Student: The target is ABC transporter family protein 91: MLQVKQLQGGYGASKVLFGVDLDIATRQVVSLIGRNGMGKTTTVKTIMGMLATQGGSILLDGQPIEGHAPHRIAQLGIGLVPEGRRVFGSLSVEENLIATARNTRAGWHVGRVFDLFPRLKERRAQSARTLSGGEQQMLAVGRALLINPRLLILDEATEGLAPLIRQEIWNCLRRLKEEGQTILVIDKNLKEMATLVDRHHVLEKGRVVWQGSPAELAAQPELAQRYLGV

The starting nanobody is: QLQLVESGGGLVQPGGSLRLSCAASGFTFSNDPMAWVRQPHGKGLEYIATINIDGDLAYYSDSVKGRFTISRDNAKNTLYLQMNSLKPEDTAMYYCARLSLNFFSDDEYKGQGTQVTVSS

In silico complex, binder last:
């Protein structure tokens, strides 16, 4: 699905990524974890075409995607749920979903999003501006699904949400995995990721320094202490 | 430079029909959802119809459902609103709106509008 090979990048003269390697297989759920400031967001922005590469390659099913603008990356089937609640505040819940929906029989459509988030269905006529932050994040996830992404990236999508709402988002991601969605998760909640993620990638100072299963990470608590501060 | 130019407004009797057009330029029209928004004099904005990028899924507010039809021609970069069975309550300034789907900002851009007046 996605192959990131020796990716280098940063902000002008300020280099942040020093050779990131990341592989995501179709139907796989993969994490990118690490302390703040180690290059997680910079990696996502570079994949999404928001930052130019300074070296290496990004392949989507074998085709180079570095150098495309963000809207072209989205058209290639990469969806992003960023930190924050990105909704059209002036539109209702249903309008937000219909605006982004594709008319497809084999993919995500508005009805499936309402099955995933019954809370949104109950509020479908309500203005998105008046939703709680957690409800806005559910709507943002639903909108990202409606482009029918080949790869869904979540960049700290539960940050700042109440614990019960975080749990609803995590349960949603588990259902997406069961349905075969390929996912990249950037988050700090190792407990929730242990039941979701197939493979962790630990990022330290712009490099992947370790990768393995959640069970392998749990068997080596010194790794979490050293690279994640837990 | 992004431009949305609405046309087709005017004075019409109750029960009449009008067709609004919106000519779009300065962006890739086929990449963005579009909407019609109206503002009755002295009142707030009301989103009345929304259409997806392919033009085959649409949403209507209850105030216009069954009477108005939104459509788009992506080859001509044009958005349309067919308004039937017009009522005095439909009197408003009508704006064409572009709903930008950007990973890092969702942006709503409106044109200058066209006036529709429904009066006997």
């Amino acid at each position: 699905m996605l192959q990131v090979k020796q990716l280098q990048g940063g902000y002008g003269a300020s280099k942040v990524l020093f050779g990131v390697d990341l592989d995501i297989a179709t139907r796989q759920v993969v994490s990118l974890i690490g302390r703040n400031g180690m290059g997680k967001t910079t990696t996502v922005k570079t994949i999404m075409g928001m930052l130019a590469t300074q070296g290496g390659s990004i392949l989507l099913d074998g085709q180079p995607i570095e150098g495309h603008a963000p809207h072209r990356i989205a058209q290639l089937g990469i969806g992003l749920v960023p930190e924050g609640r990105r909704v059209f505040g002036s539109l209702s819940v249903e309008e937000n979903l219909i605006a982004t929906a594709r008319n497809t029989r084999a993919g995500w459509h508005v009805g499936r999003v309402f099955d995933l988030f019954p809370r949104l269905k109950e509020r479908r006529a309500q203005s998105a501006r008046t939703l709680s932050g957690g409800e806005q994040q559910m709507l943002a996830v639903g909108r990202a699904l409606l482009i029918n992404p080949r790869l869904l990236i979540l960049d700290e999508a539960t940050e700042g949400l109440a614990p019960l709402i975080r749990q609803e988002i995590w349960n949603c991601l588990r259902r997406l995995k069961e349905e075969g969605q390929t996912i990249l998760v950037i988050d700090k909640n190792l407990k929730e990721m242990a039941t979701l993620v197939d493979r962790h990638h630990v990022l330290e100072k712009g490099r992947v320094v370790w990768q393995g299963s959640p069970a392998e990470l749990a068997a080596q608590p010194e790794l979490a202490q050293r690279y994640l501060g837990v | 430079q992004l431009q949305l130019v609405e046309s087709g407004g005017g004075l019409v009797q109750p029960g009449g029909s009008l067709r609004l057009s919106c000519a779009a330029s300065g962006f890739t029209f086929s990449n963005d959802p579009m909407a019609w928004v109206r503002q009755p004099h002295g009142k707030g904005l009301e989103y009345i119809a929304t259409i997806n990028i392919d033009g085959d899924l649409a949403y209507y507010s209850d105030s216009v459902k069954g009477r108005f039809t939104i459509s788009r021609d992506n080859a001509k970069n044009t958005l349309y609103l067919q308004m039937n069975s017009l009522k005095p309550e439909d009197t408003a300034m009508y704006y064409c709106a572009r709903l930008s789907l950007n990973f890092f900002s969702d942006d709503e851009y409106k044109g200058q509008g066209t006036q529709v007046t429904v009066s006997s």

Tutor: Every structure and outcome here is computed, and none is measured.

Student: What does p.Tyr59His/p.Phe104Trp do to the starting binder?

Tutor: Tyr59 rests on target Glu94, Glu95 and Ile98; Phe104 touches target Met50 and Leu80, its backbone hydrogen-bonding to Arg86. The pair is predicted to be strongly beneficial and becomes the template for further changes. His59 keeps the same partners, while Trp104 loses the backbone bond but adds target Val44 and Lys45. Binder Thr50 loses its bond to target Glu95. The broader aromatic contact may explain the gain, though neither change is isolated.

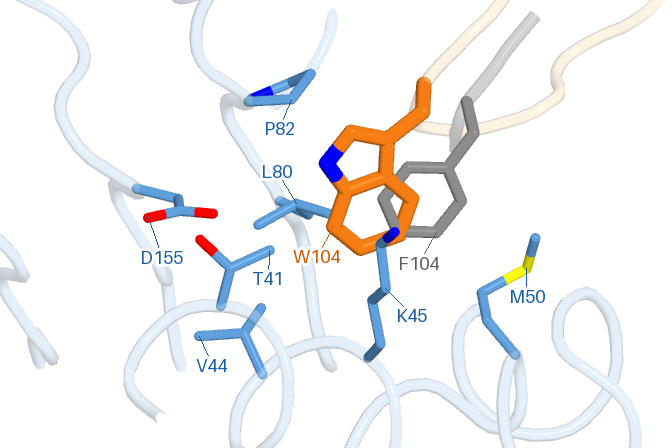
The p.Phe104Trp site, with the old side chain gray, the new one orange, and target residues including Lys45, Met50 and Leu80 blue. These views use one predicted model apiece and draw its polar contacts as dashes; the text goes by what most predictions agree on, which may be fewer bonds.

Student: What about p.Pro33Val/p.Asp106Pro?

Tutor: Pro33 touches target Ala99. Asp106 lies against target Arg86 and Phe88, hydrogen-bonds to Val87's backbone and forms a salt bridge with Arg143. This mutant is predicted to be strongly deleterious. Both new residues still touch the target, but proline makes neither polar bond, a plausible cause.

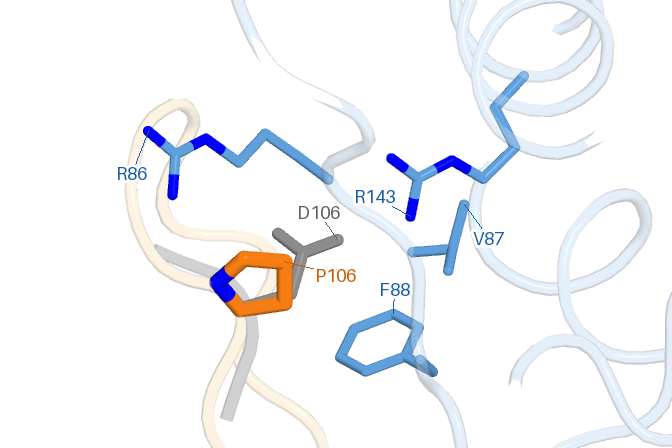
The p.Asp106Pro change beside target Arg86, Val87, Phe88 and Arg143.

Student: And p.Asp56Ile?

Tutor: Asp56 leans on target Asn103. The change is predicted to be deleterious. Isoleucine touches the same residue, so the contacts don't explain why.

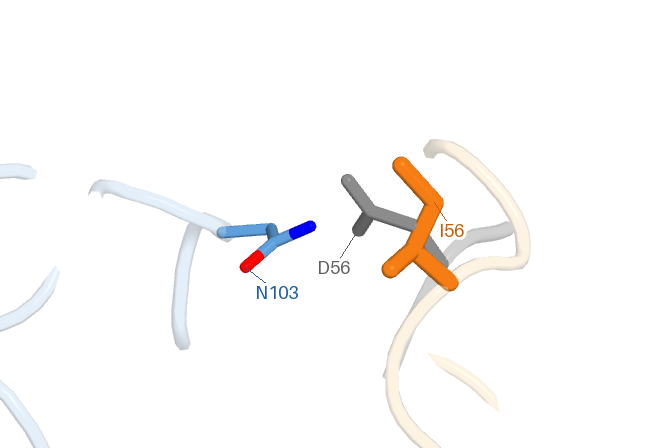
The p.Asp56Ile change beside target Asn103.

Student: How does p.Glu108Arg fare?

Tutor: Glu108 meets a target loop, touching Phe88 and hydrogen-bonding to the Gly89 and Ser90 backbone and the Ser90 side chain. Reversing its charge is predicted to be strongly deleterious. No reliable binding arrangement emerges, probably because arginine cannot accept hydrogen bonds as a carboxylate does.

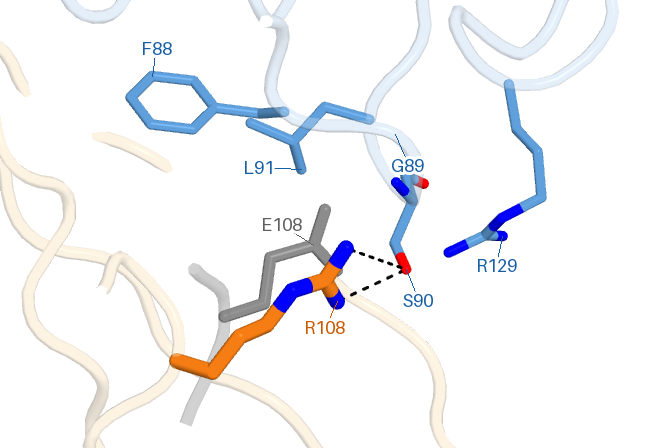
The p.Glu108Arg change near target Phe88, Gly89 and Ser90.

Student: What happens with p.Asn31His/p.Ser105Tyr?

Tutor: Asn31 hydrogen-bonds to target His71, and Ser105 grazes target Arg86. The effect is predicted to be neutral, so the template stays. His31 bonds to target His71 and Gln75, Tyr105 remains peripheral, and binder Asp106 loses its hold on target Arg86 and Val87. Gains and losses may cancel.

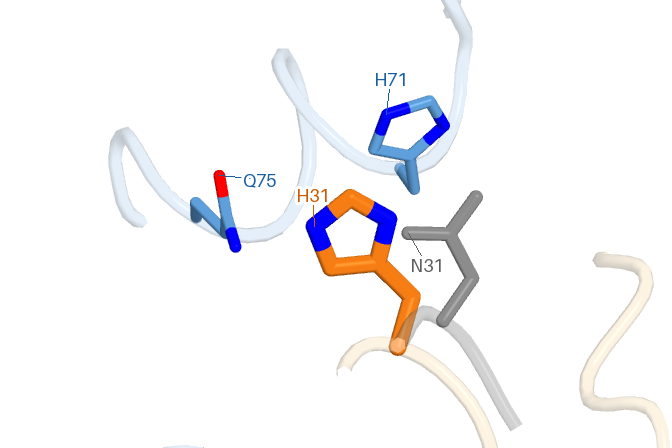
The p.Asn31His change with target His71 and Gln75.

Student: And p.Asp107Tyr?

Tutor: Asp107 only brushes target Phe88. Tyrosine here is predicted to be deleterious. It settles on target Ser90 and Leu91, the binder shifts, and binder Tyr47 loses those same partners. The new ring seems to displace an existing contact.

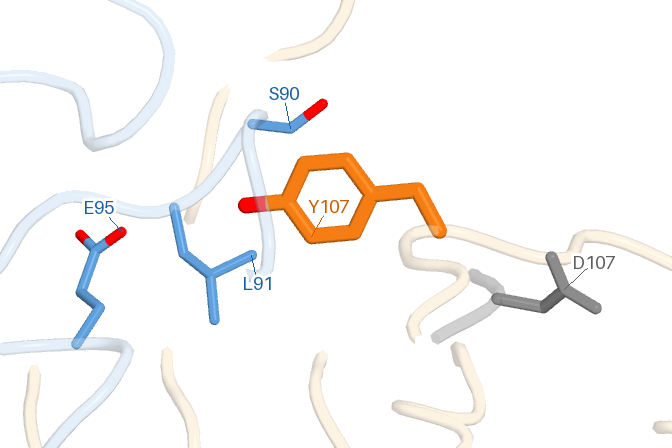
The p.Asp107Tyr change near target Ser90, Leu91 and Glu95, with the old binder overlaid on the new pose.

Student: What of p.Ala58Ser/p.Trp104Tyr?

Tutor: Ala58 scarcely reaches target Ile98, while Trp104 covers target Val44, Lys45, Met50 and Leu80. This pair is predicted to be neutral and is not kept. Ser58 stays marginal. Tyr104 trades target Val44 for Pro82 and hydrogen-bonds to Asp155, suggesting that either large aromatic suits this patch.

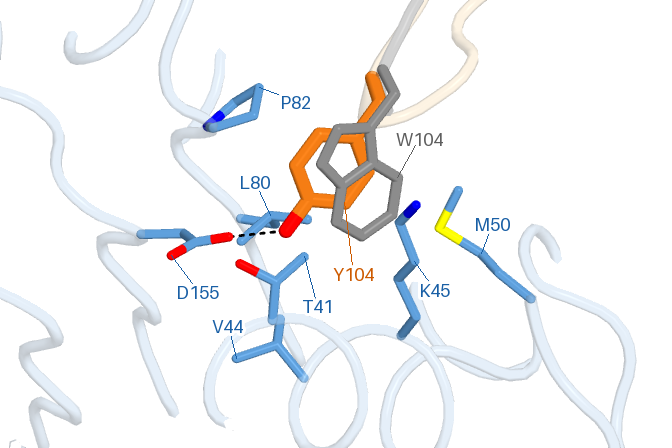
The p.Trp104Tyr change among target Lys45, Met50, Leu80, Pro82 and Asp155.

Student: What does p.Asn102Asp/p.Phe103Tyr do?

Tutor: Binder Asn102 has no lasting partner, and Phe103 lies on target Met48 and Leu80. Predicted to be beneficial, this mutant becomes the template. Asp102 remains unengaged, but Tyr103 touches target Leu80, Pro82 and Arg86, hydrogen-bonding to Leu80's backbone and, through its own backbone, to Arg86. Binder Asp107 gains a salt bridge to target Arg86, while Asp106 loses its bonds to target Val87 and Arg143. The added hydroxyl may help, but the two changes cannot be separated.

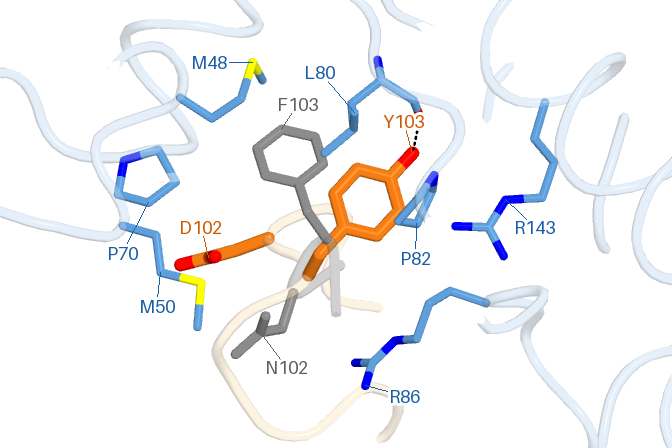
The p.Asn102Asp/p.Phe103Tyr changes near target Met48, Leu80, Pro82 and Arg86.

Student: How about p.Asn52Glu/p.Leu57Glu?

Tutor: Asn52 hydrogen-bonds to the backbone of target Ala101, and Leu57 touches target Ala101 and Asn103. Together the changes are predicted to be strongly deleterious, leaving the binder's placement uncertain. Glutamate lacks asparagine's amide donor and leucine's nonpolar tip, and either loss could matter.

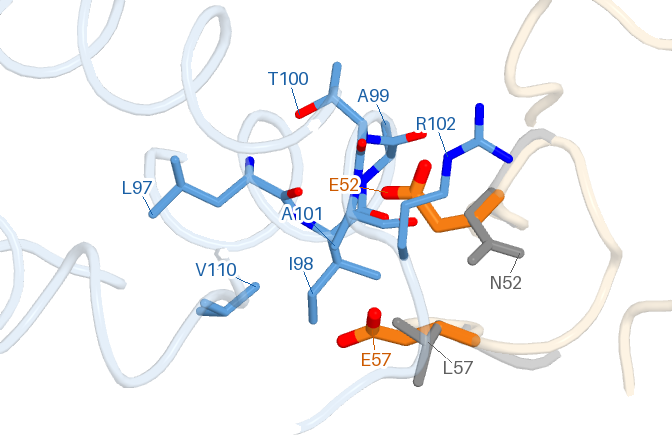
The p.Asn52Glu/p.Leu57Glu changes overlaid on the template's pose, near target Ala99, Ala101 and Arg102.

Student: And p.Pro33Lys/p.Asp56Lys?

Tutor: Pro33 sits against target Ala99, and Asp56 against target Asn103. The mutant is predicted to be strongly deleterious. No convincing complex forms in the model; crowding at Ala99 or added positive charge near target Arg102 might be responsible.

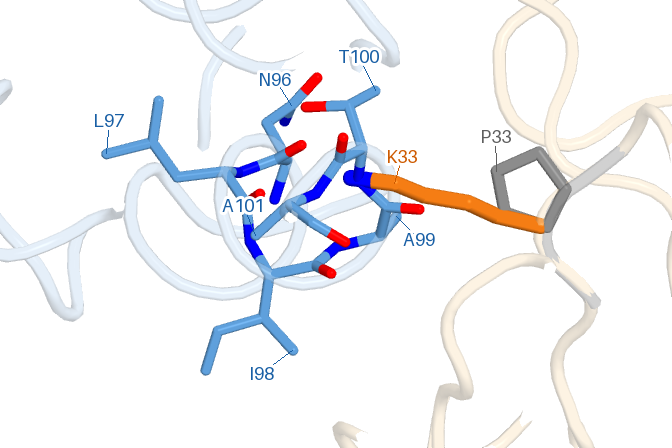
The p.Pro33Lys change overlaid on the template's pose, near target Ile98, Ala99 and Thr100.

Student: What about p.Asn52Tyr?

Tutor: Asn52 makes that backbone bond to target Ala101. Replacing it alone is predicted to be strongly deleterious, with no dependable pose. As the glutamate mutant also suggests, this spot probably needs a compact hydrogen-bonding side chain.

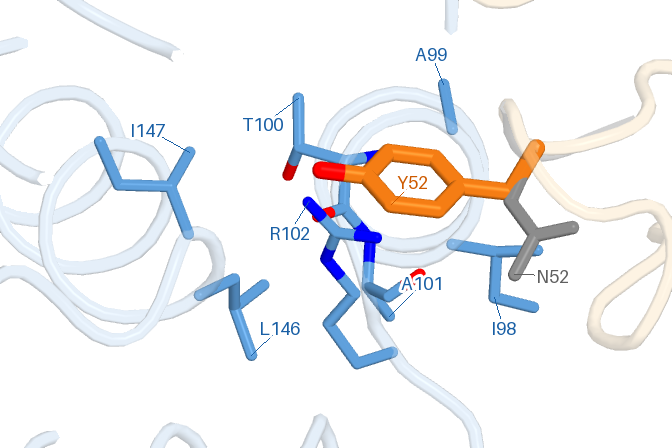
The p.Asn52Tyr change overlaid on the template's pose, near target Thr100, Ala101 and Arg102.

Student: How does p.Tyr103Gln/p.Glu108Gln fare?

Tutor: Tyr103 engages target Leu80, Pro82 and Arg86, while Glu108 holds the target's Phe88 to Ser90 loop. The pair is predicted to be deleterious. Neither glutamine finds a stable partner, and the binder shifts. Both the ring and the charge may matter, though their shares are unknown.

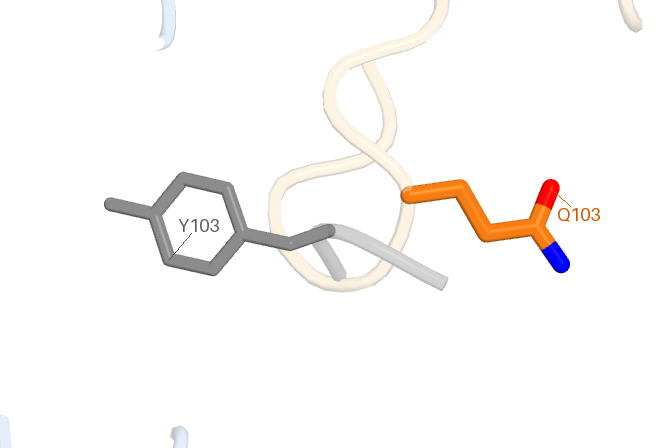
The p.Tyr103Gln change, with the old binder overlaid on the new pose and no target residue near enough to draw.

Student: And p.Thr50Glu/p.Glu108Val?

Tutor: Thr50 touches target Ala99, and Glu108 bonds to target Gly89 and Ser90. This combination is predicted to be strongly deleterious, and the binder cannot be placed with confidence. Valine cannot make those bonds, and Glu50 may also be repelled by target Glu95.

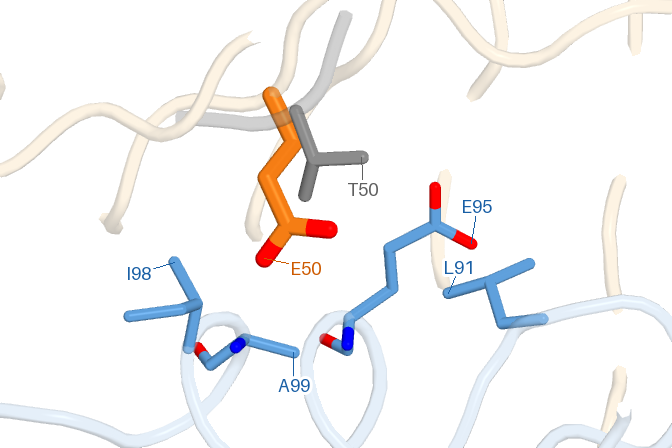
The p.Thr50Glu change near target Leu91, Glu95, Ile98 and Ala99.

Student: What happens with p.Leu101Asn?

Tutor: Leu101 rests on target Phe88 and Thr100. The change is predicted to be beneficial and joins the template. Asn101 only skims Thr100, and binder Tyr103 gains target Met48, while binder Asp56 and Leu57 lose contacts around target Ala101 and Asn103. A smaller, polar residue may let the binder's loop settle differently, but the contacts give no clear explanation.

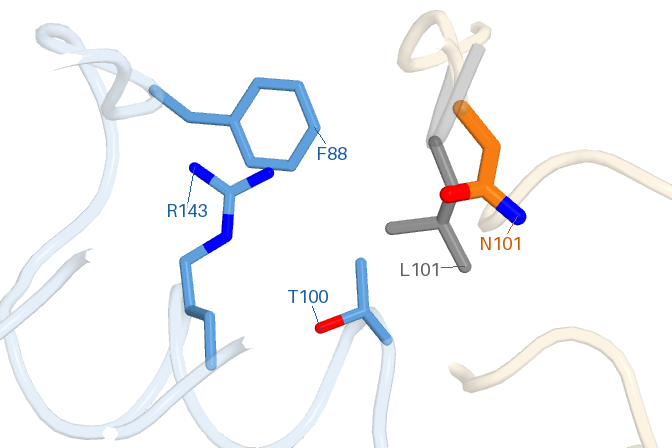
The p.Leu101Asn change near target Phe88, Thr100 and Arg143.

Student: What about p.Asn31Leu/p.Ala58Trp?

Tutor: Asn31 now hydrogen-bonds to target His71 and Gln75, and Ala58 hardly meets target Ile98. The mutant is predicted to be deleterious. Leu31 touches the same residues without bonding, and Trp58 stays marginal. The lost hydrogen bonds may outweigh the contacts that binder Asp56 and Leu57 regain.

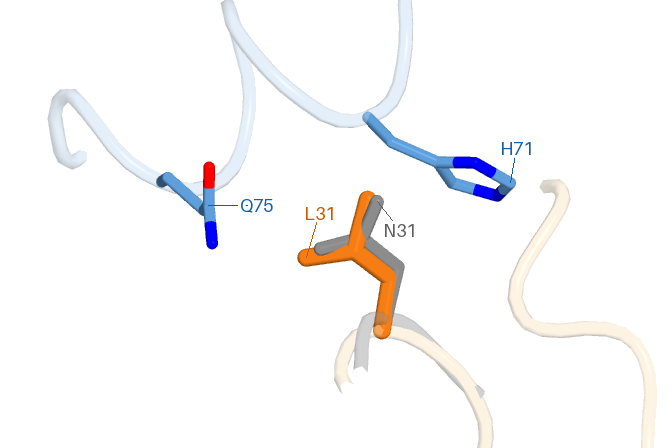
The p.Asn31Leu change with target His71 and Gln75.

Student: Which design is best overall?

Tutor: The template carrying p.Tyr59His/p.Leu101Asn/p.Asn102Asp/p.Phe103Tyr/p.Phe104Trp. Relative to the start, this set is predicted to be strongly beneficial, with a confidently modelled interface.

Its sequence is: QLQLVESGGGLVQPGGSLRLSCAASGFTFSNDPMAWVRQPHGKGLEYIATINIDGDLAHYSDSVKGRFTISRDNAKNTLYLQMNSLKPEDTAMYYCARLSNDYWSDDEYKGQGTQVTVSS

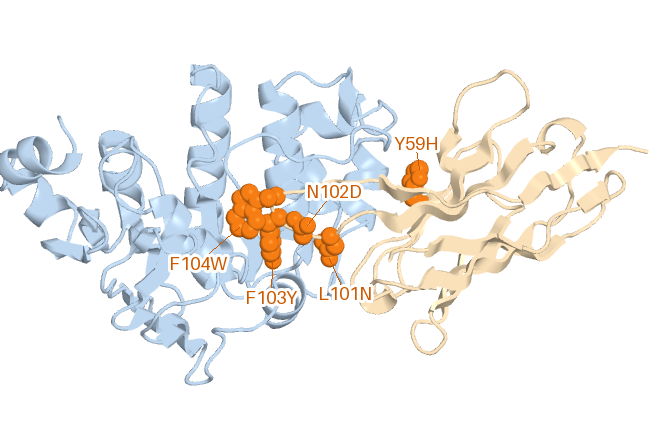
The whole final complex, with the target pale blue, the binder pale orange and the changed side chains as orange spheres.

Student: What does this target want from a binder?

Tutor: The predictions favor aromatics on the target patch around Met48, Met50 and Leu80: tyrosine at binder position 103, and tryptophan or tyrosine at 104. They also favor specific polar anchors: binder Glu108 against target Ser90, Asn52 against the backbone of target Ala101, and a hydrogen-bonding residue at 31 facing target His71 and Gln75.

Around these, the favored binder has compact Pro33 and Thr50 on target Ala99, His59 on the same helix, asparagine rather than leucine at 101, and aspartates at 56, 106 and 107. The predictions argue against bulk at 52 or 107, isoleucine at 56 and giving up the carboxylate at 108. Less certainly, since those changes come in pairs, they also disfavor new charges at 33, 50 or 57 and proline at 106.